Researcher: How can an antibody grip a largely helical surface where long, charged side chains lie among hydrophobic ones? The site belongs to a bacterial YlxR family protein.

Target: MSRRQEKKAPIRTCLGCGKKAEKQHFARLVVVNGQIAVDSQCRIAGRGAYCCRQEQCFRVLLKKERKLARALRCESLQWPDDRASLMNNVIKTEL

Starting Fv: VH: QVQLVQSGAEVRKPGASVKVSCKASGDSFRDAVFSWVRQAPGQGLEWMGGILPFLKETNYAQAFQGRVTITANESTSTAYMELSSLRSEDTAIYYCARDDAWSPYLVYWGAGTLVTVSS VL: DIQMTQSPSTLSASIGDRVTITCRASEGISNYLAWYQQKPGKAPKLLIYKASKLQSGAPSRFSGSGSGTDFTLTISSLQPDDFATYYCQQTDSLPYTFGGGTKLEIK

Modelled complex:
């Protein structure tokens, strides 16, 4: 039995709901200039945190702010003023 | 808007259990964290525990661990708190409170449910 | 559990006074702290979140400050409507504990 070798993305865990999947299935959150941002192309260096592309999972991160801060290695988090726009970036498909 | 309507006053004997309900109206029942906060006569606020219905995730304060059970029913938009092995010092007003969609802070509060434990 | 210690437990003040109430956490909580106002017979009402951010609808005479373990709530010019009990709550880690409260009374 012969199978073509497939490139496998690392497994990540959604910080909102705990789902485990390959990292491309998640939105990646990073800190840029002291603020949380979505790294839509997975190109920003540094610590990332991962979240399902679902509104409910993003809302959980807003409620577990210390857990998110620890994952990003920040003492505390700075959210952008327009958190609704940030949520929309989390849930949209990045292809 | 969001309203939290709690069940009526209860009287119980020591050793019994009580279950208080909190019916939520408005948006986002499954996405909100519902907390239970009690206040004994003339005393301060005491956080007992909470539930996030979306994940059925519960957390309890150490003082109530083993005696409190918090549940939620999404189909009726109702959260519940059950406190067992009641003692006279459990006489208090029990508040249901929830956060809003964008923060963990308790923005919405029910009117409270008086639970009296007496022999 | 993180313990929250408020002081004073009771404070007497006159209309127009500047009032400060303090809250100390038993361990560092960064700025994950809220302040609530409660009037007799009523449920608490959120005033300040994330240590210093004023909740929508709260009067601008209320302000919060602090980080780490030491926090203050300030009322810049006391009004009749402000006589109430004030509670801090940490939201850094579960369980989200309250302070013991500060009852603000008319002098």
């Amino acid at each position: 039995m012969s199978r073509r070798q497939e490139k496998k993305a690392p497994i990540r865990t959604c910080l909102g709901c705990g789902k485990k999947a390959e990292k491309q299935h998640f939105a990646r959150l990073v800190v840029v200039n002291g603020q949380i941002a979505v790294d839509s192309q997975c190109r920003i260096a540094g610590r990332g945190a991962y979240c399902c592309r679902q509104e409910q999972c993003f809302r959980v991160l807003l409620k577990k702010e210390r857990k998110l801060a620890r994952a990003l290695r920040c003492e505390s988090l700075q959210w952008p003023d327009d958190r609704a726009s940030l949520m929309n970036n989390v849930i949209k498909t990045e292809l | 808007q969001v309203q939290l309507v709690q069940s009526g006053a209860e009287v119980r004997k020591p050793g019994a259990s009580v279950k208080v309900s909190c019916k939520a109206s408005g948006d986002s029942f499954r996405d909100a964290v519902f907390s239970w906060v009690r206040q004994a006569p003339g005393q301060g606020l005491e956080w007992m525990g909470g539930i996030l219905p979306f994940l059925k995730e519960t957390n309890y304060a150490q003082a109530f661990q083993g005696r409190v059970t918090i549940t939620a029913n999404e189909s009726t938009s109702t959260a519940y708190m059950e406190l067992s092995s009641l003692r006279s010092e459990d006489t208090a007003i029990y508040y249901c409170a929830r956060d809003d969609a964008w923060s963990p802070y308790l923005v919405y509060w029910g009117a409270g449910t008086l639970v009296t434990v007496s022999s | 559990d993180i313990q929250m210690t408020q002081s004073p437990s009771t404070l007497s003040a006159s209309i127009g006074d500047r009032v400060t109430i303090t809250c100390r956490a038993s361990e560092g909580i960064s700025n994950y702290l809220a302040w609530y106002q409660q009037k007799p017979g009523k449920a608490p009402k959120l005033l300040i979140y994330k240590a210093s951010k004023l909740q929508s609808g709260a009067p601008s005479r209320f302000s919060g400050s602090g980080s780490g373990t030491d926090f203050t709530l300030t009322i810049s010019s006391l009004q009749p409507d402000d006589f109430a009990t004030y509670y801090c709550q940490q939201t850094d880690s579960l369980p989200y504990t309250f302070g013991g409260g500060t009852k603000l009374e008319i002098k």

Modeller: It has to pair with the charges while covering the hydrocarbon between them. All structures and binding outcomes here are computed, not measured. HC and LC denote the antibody's heavy and light chains, each numbered sequentially.

Researcher: What happens with HC Arg30 to Lys plus Val33 to Ile, both in CDR-H1?

Modeller: Predicted affinity is higher, and this becomes the working design. The old residues only graze target Gln56 and Lys63, whereas HC Lys30 rests against the glutamine and Ile33 against the lysine. HC Asp31 also gains a backbone hydrogen bond to target Lys63. Closer fit may explain it, though neither substitution is tested alone.

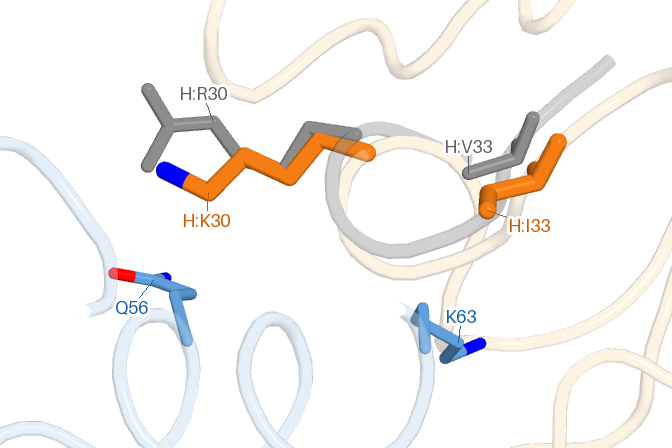
HC Arg30 to Lys and Val33 to Ile by target Gln56 and Lys63, with old side chains gray, new ones orange and target residues blue. Dashes in these pictures mark polar contacts in a single prediction; only those that persist from model to model count as bonds in the text.

Researcher: And HC Pro104 to Asp, in CDR-H3?

Modeller: It ranks worse. Proline brushes target Leu62 and Lys63; aspartate only brushes the lysine, forming no salt bridge, and HC Asp31 loses its backbone bond. A poorly paired carboxylate is probably costly here.

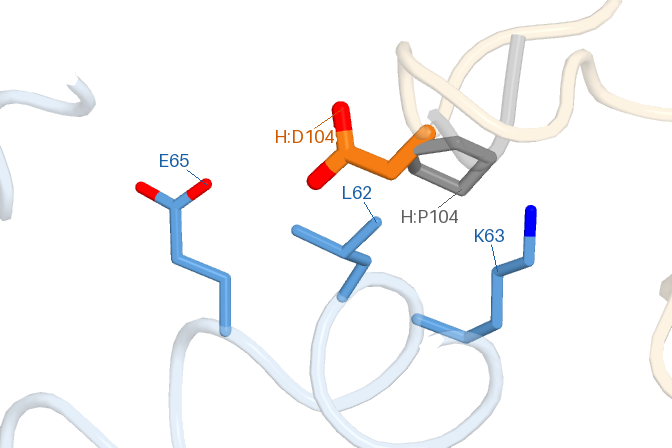
HC Pro104 to Asp, with target Leu62, Lys63 and Glu65.

Researcher: HC Glu57 to Ser, in CDR-H2?

Modeller: Predicted binding is reduced. Glutamate forms a salt bridge with target Lys64, while the short, neutral serine makes no lasting contact, which likely accounts for the drop.

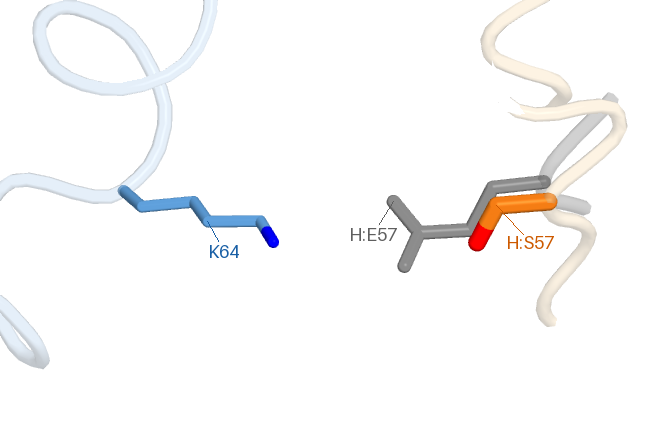
HC Glu57 to Ser, with target Lys64.

Researcher: What about HC Ser103 to Gln, in CDR-H3?

Modeller: This candidate underperforms in silico. Both residues touch the target only lightly, but neighboring HC Trp102 loses its backbone hydrogen bond to target Arg83 and its contact with Ala84. The longer side chain may unsettle the tryptophan.

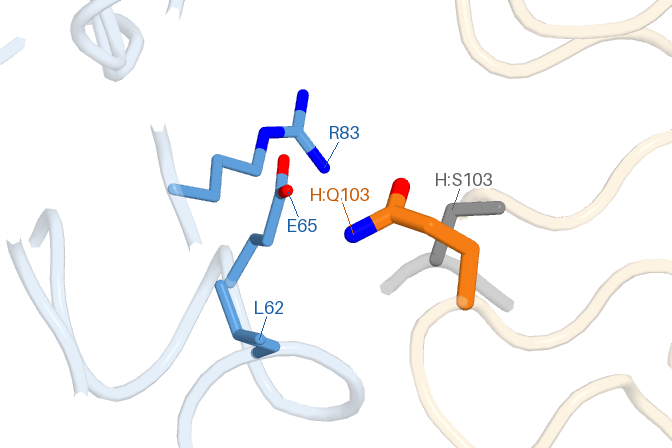
HC Ser103 to Gln, with target Leu62, Glu65 and Arg83.

Researcher: LC Ser93 to Tyr, in CDR-L3?

Modeller: It is predicted to be harmless, without a gain. Serine has no stable contact and tyrosine merely skims target Arg66, so the working design stays.

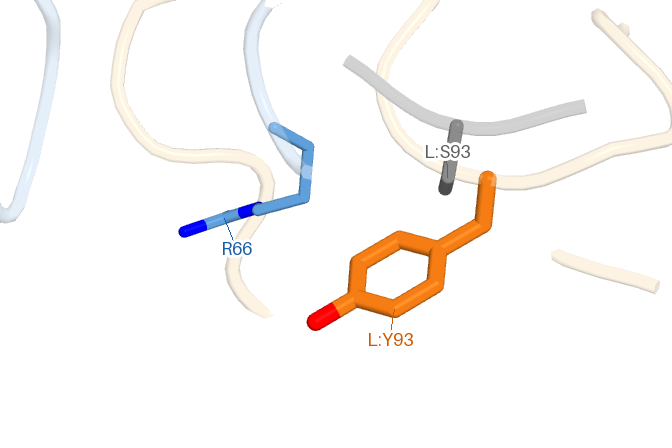
LC Ser93 to Tyr, with target Arg66.

Researcher: HC Leu52 to Phe in CDR-H2, with Asp99 to Met in CDR-H3?

Modeller: The pair ranks far worse, and no reliable bound arrangement emerges. In the working design, the leucine lies against target Val60 and the aspartate pairs with target Lys63. Methionine cannot make that salt bridge and the ring might crowd the valine, but either explanation is conjecture.

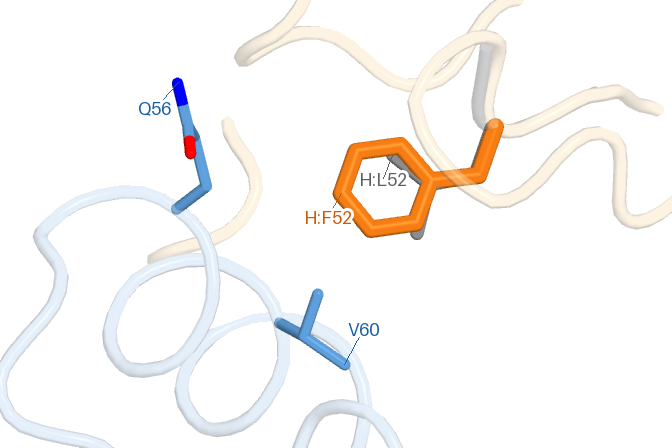
HC Leu52 to Phe, laid onto the earlier design's pose, with target Gln56 and Val60.

Researcher: And at the same positions, HC Leu52 to Tyr with Asp99 to Glu?

Modeller: Predicted affinity is lower. Tyrosine reaches target Val60 and Lys63, and glutamate keeps the salt bridge. However, HC Lys30 leaves target Gln56, and HC Asp31 loses its bonds to target Arg59 and Lys63. The extra bulk may displace CDR-H1.

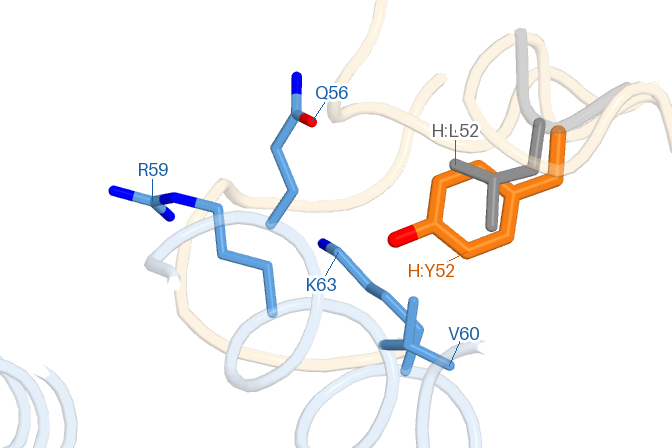
HC Leu52 to Tyr, with target Gln56, Arg59, Val60 and Lys63.

Researcher: HC Pro104 to Lys?

Modeller: Predicted binding is essentially unchanged, so it is not kept. The new side chain lies along target Lys63, which proline only grazes. Added hydrocarbon contact perhaps offsets the like charges.

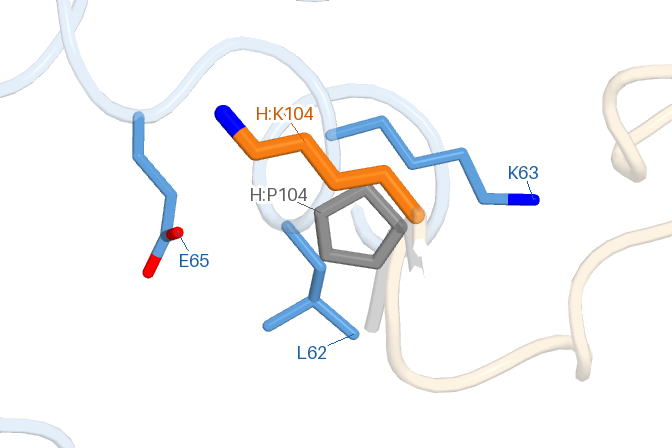
HC Pro104 to Lys, with target Leu62, Lys63 and Glu65.

Researcher: HC Phe54 to Met in CDR-H2, plus Ala101 to Ile in CDR-H3?

Modeller: Together they are predicted to be very harmful. Phenylalanine covers target Gln56, Cys57 and Val60; methionine misses the cysteine. Isoleucine presses against target Arg59 without the backbone hydrogen bond listed for alanine. Either the missing ring or the added bulk could be responsible.

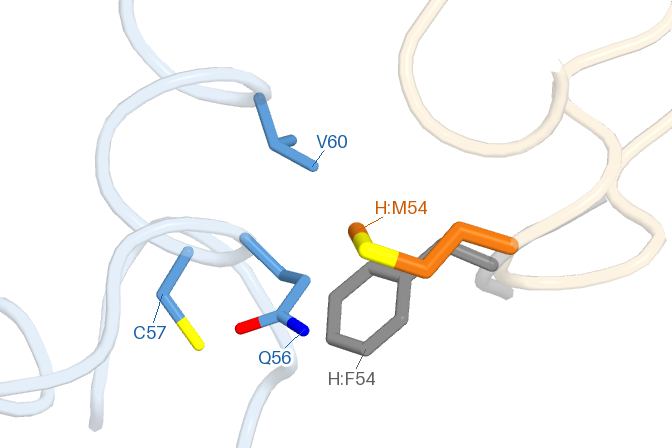
HC Phe54 to Met, with target Gln56, Cys57 and Val60.

Researcher: What about reverting HC Lys30 to Arg and Ile33 to Val, while changing Pro53 to Val in CDR-H2?

Modeller: It ranks about the same, and the working design stands. Arginine hydrogen-bonds to target Gln56, Val33 maintains the contact with target Lys63, and HC position 53 has no steady contact either way. The earlier CDR-H1 gain may therefore depend on context.

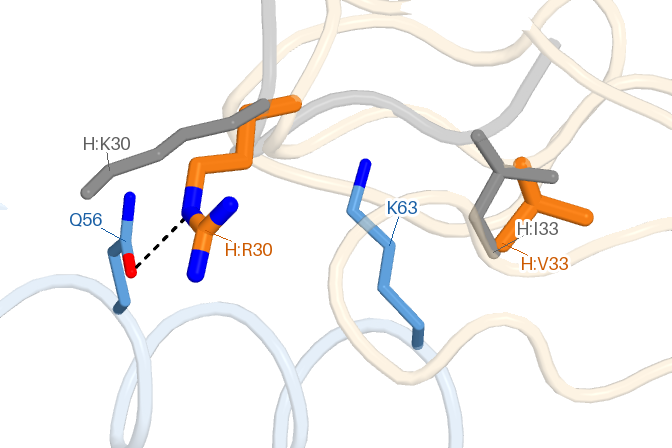
HC Lys30 to Arg and Ile33 to Val, with target Gln56 and Lys63.

Researcher: HC Ser103 to Asn, with LC Tyr32 to Pro in CDR-L1 and LC Asp92 to Leu in CDR-L3?

Modeller: The combination underperforms in silico. Asparagine gains a hydrogen bond to target Arg83, but proline gives up tyrosine's hydrogen bond to target Glu65, and leucine touches target Arg66 without aspartate's salt bridge. LC Lys50 also loses its pairing with target Glu65. These losses seem to outweigh a new bridge from LC Glu27 to target Arg66.

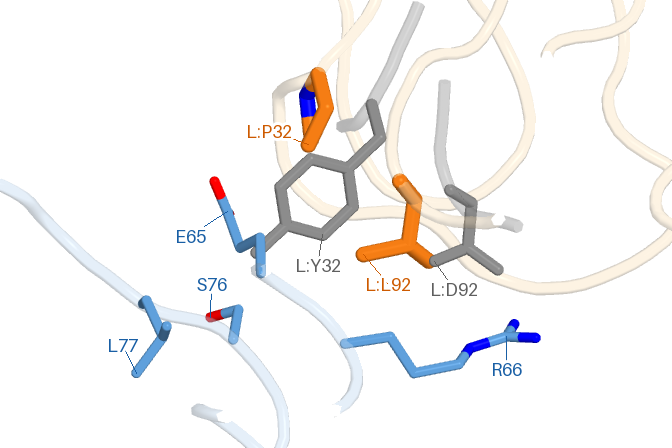
LC Tyr32 to Pro and Asp92 to Leu, with target Glu65, Arg66, Ser76 and Leu77.

Researcher: HC Leu55 to His in CDR-H2, HC Asp99 to Asn, and LC Ser30 to Asp in CDR-L1?

Modeller: This ranks much worse, with the complex too uncertain to read. The substitutions put a polar ring where leucine meets target Cys17 and Val60, neutralize the partner of target Lys63, and bring an acid near target Glu75. Any could contribute.

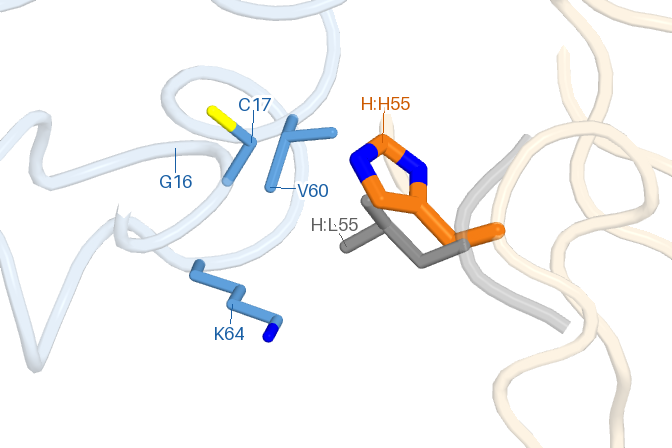
HC Leu55 to His, laid onto the earlier design's pose, with target Gly16, Cys17, Val60 and Lys64.

Researcher: HC Asp31 to Thr, HC Pro104 to Ile, and LC Ser30 to Val?

Modeller: Predicted binding is improved, making this the working design. Threonine gives up aspartate's bonds to target Arg59 and Lys63, but removes a like charge near target Glu55 and nestles against Gln56, Arg59 and Val60. Isoleucine and valine turn glancing contacts into firmer ones with target Lys63 and Glu75, respectively. Their combined fit apparently compensates even for losing the salt bridge from HC Glu57.

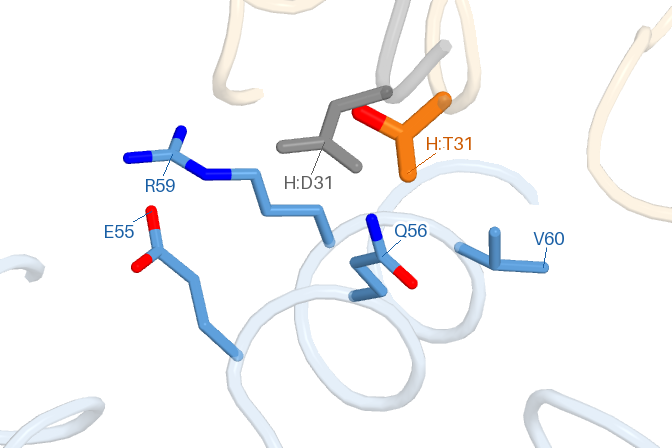
HC Asp31 to Thr, with target Glu55, Gln56, Arg59 and Val60.

Researcher: HC Ser103 to Phe, with LC Lys53 to Tyr in CDR-L2?

Modeller: Predicted affinity falls. Phenylalanine reaches target Trp79 and Arg83, but the backbone bond serine now makes to target Lys63 disappears, as does that from HC Trp102 to target Arg83. Neither residue at LC position 53 engages the target, so suspicion falls on the phenylalanine, without proof.

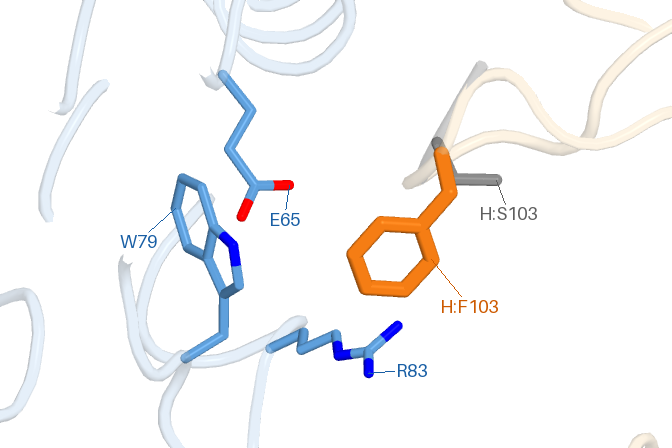
HC Ser103 to Phe, with target Glu65, Trp79 and Arg83.

Researcher: HC Ala101 to Gly?

Modeller: It outperforms the working design in silico and is kept. Alanine by now only skims target Arg59, Leu62 and Lys63, whereas glycine makes a backbone hydrogen bond to Arg59. The backbone bond to target Lys63 passes from HC Ser103 to HC Thr31. Removing the methyl group may let the loop settle closer.

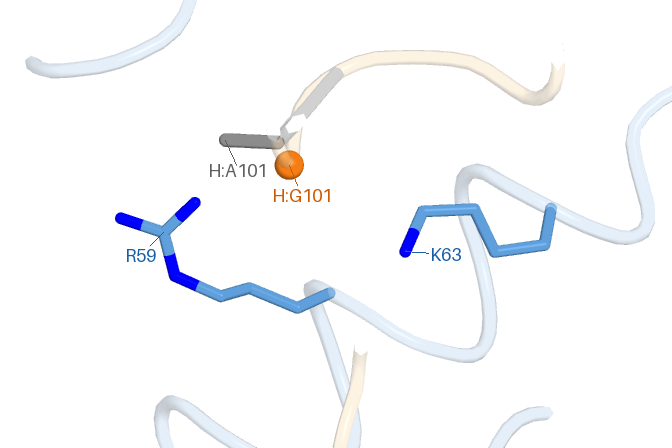
HC Ala101 to Gly, with target Arg59 and Lys63.

Researcher: Which design is best overall?

Modeller: That last candidate, which ranks far above the start and has a confidently predicted interface. It carries HC Lys30, Thr31, Ile33, Gly101 and Ile104, plus LC Val30.

Final Fv: VH: QVQLVQSGAEVRKPGASVKVSCKASGDSFKTAIFSWVRQAPGQGLEWMGGILPFLKETNYAQAFQGRVTITANESTSTAYMELSSLRSEDTAIYYCARDDGWSIYLVYWGAGTLVTVSS VL: DIQMTQSPSTLSASIGDRVTITCRASEGIVNYLAWYQQKPGKAPKLLIYKASKLQSGAPSRFSGSGSGTDFTLTISSLQPDDFATYYCQQTDSLPYTFGGGTKLEIK

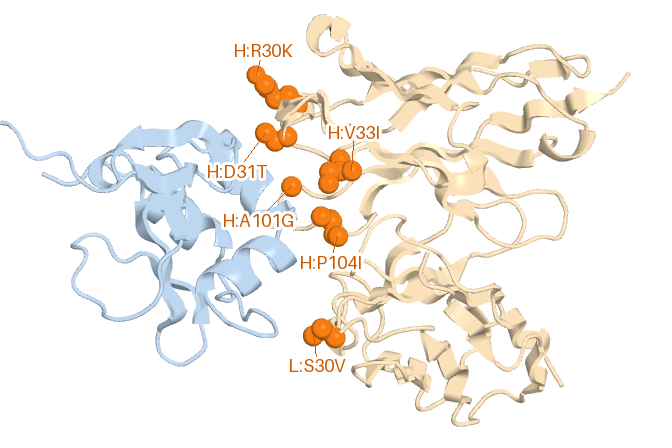
The final complex, with the target pale blue, the binder pale orange and side chains differing from the start as orange spheres.

Researcher: So what does this target want?

Modeller: The predictions favor surrounding target Lys63 with an acid, HC Asp99, and hydrocarbon from HC Ile33 and Ile104. Hydrophobic HC Leu52, Phe54 and Leu55 cover the patch around target Val60 and Cys17, with neutral HC Thr31 alongside. HC Trp102 spans target Arg59, Leu62, Arg83, Ala84 and Met87, and does best between small neighbors. LC Lys50 and Asp92 supply opposite charges for target Glu65 and Arg66, with aromatic LC Tyr32 against both.

The predictions disfavor aspartate at HC 104, serine at HC 57 and enlarging HC Ser103. Neutralizing HC Asp99, placing rings at HC 52 and stripping the LC polar contacts also look risky, though that evidence comes only from combined substitutions.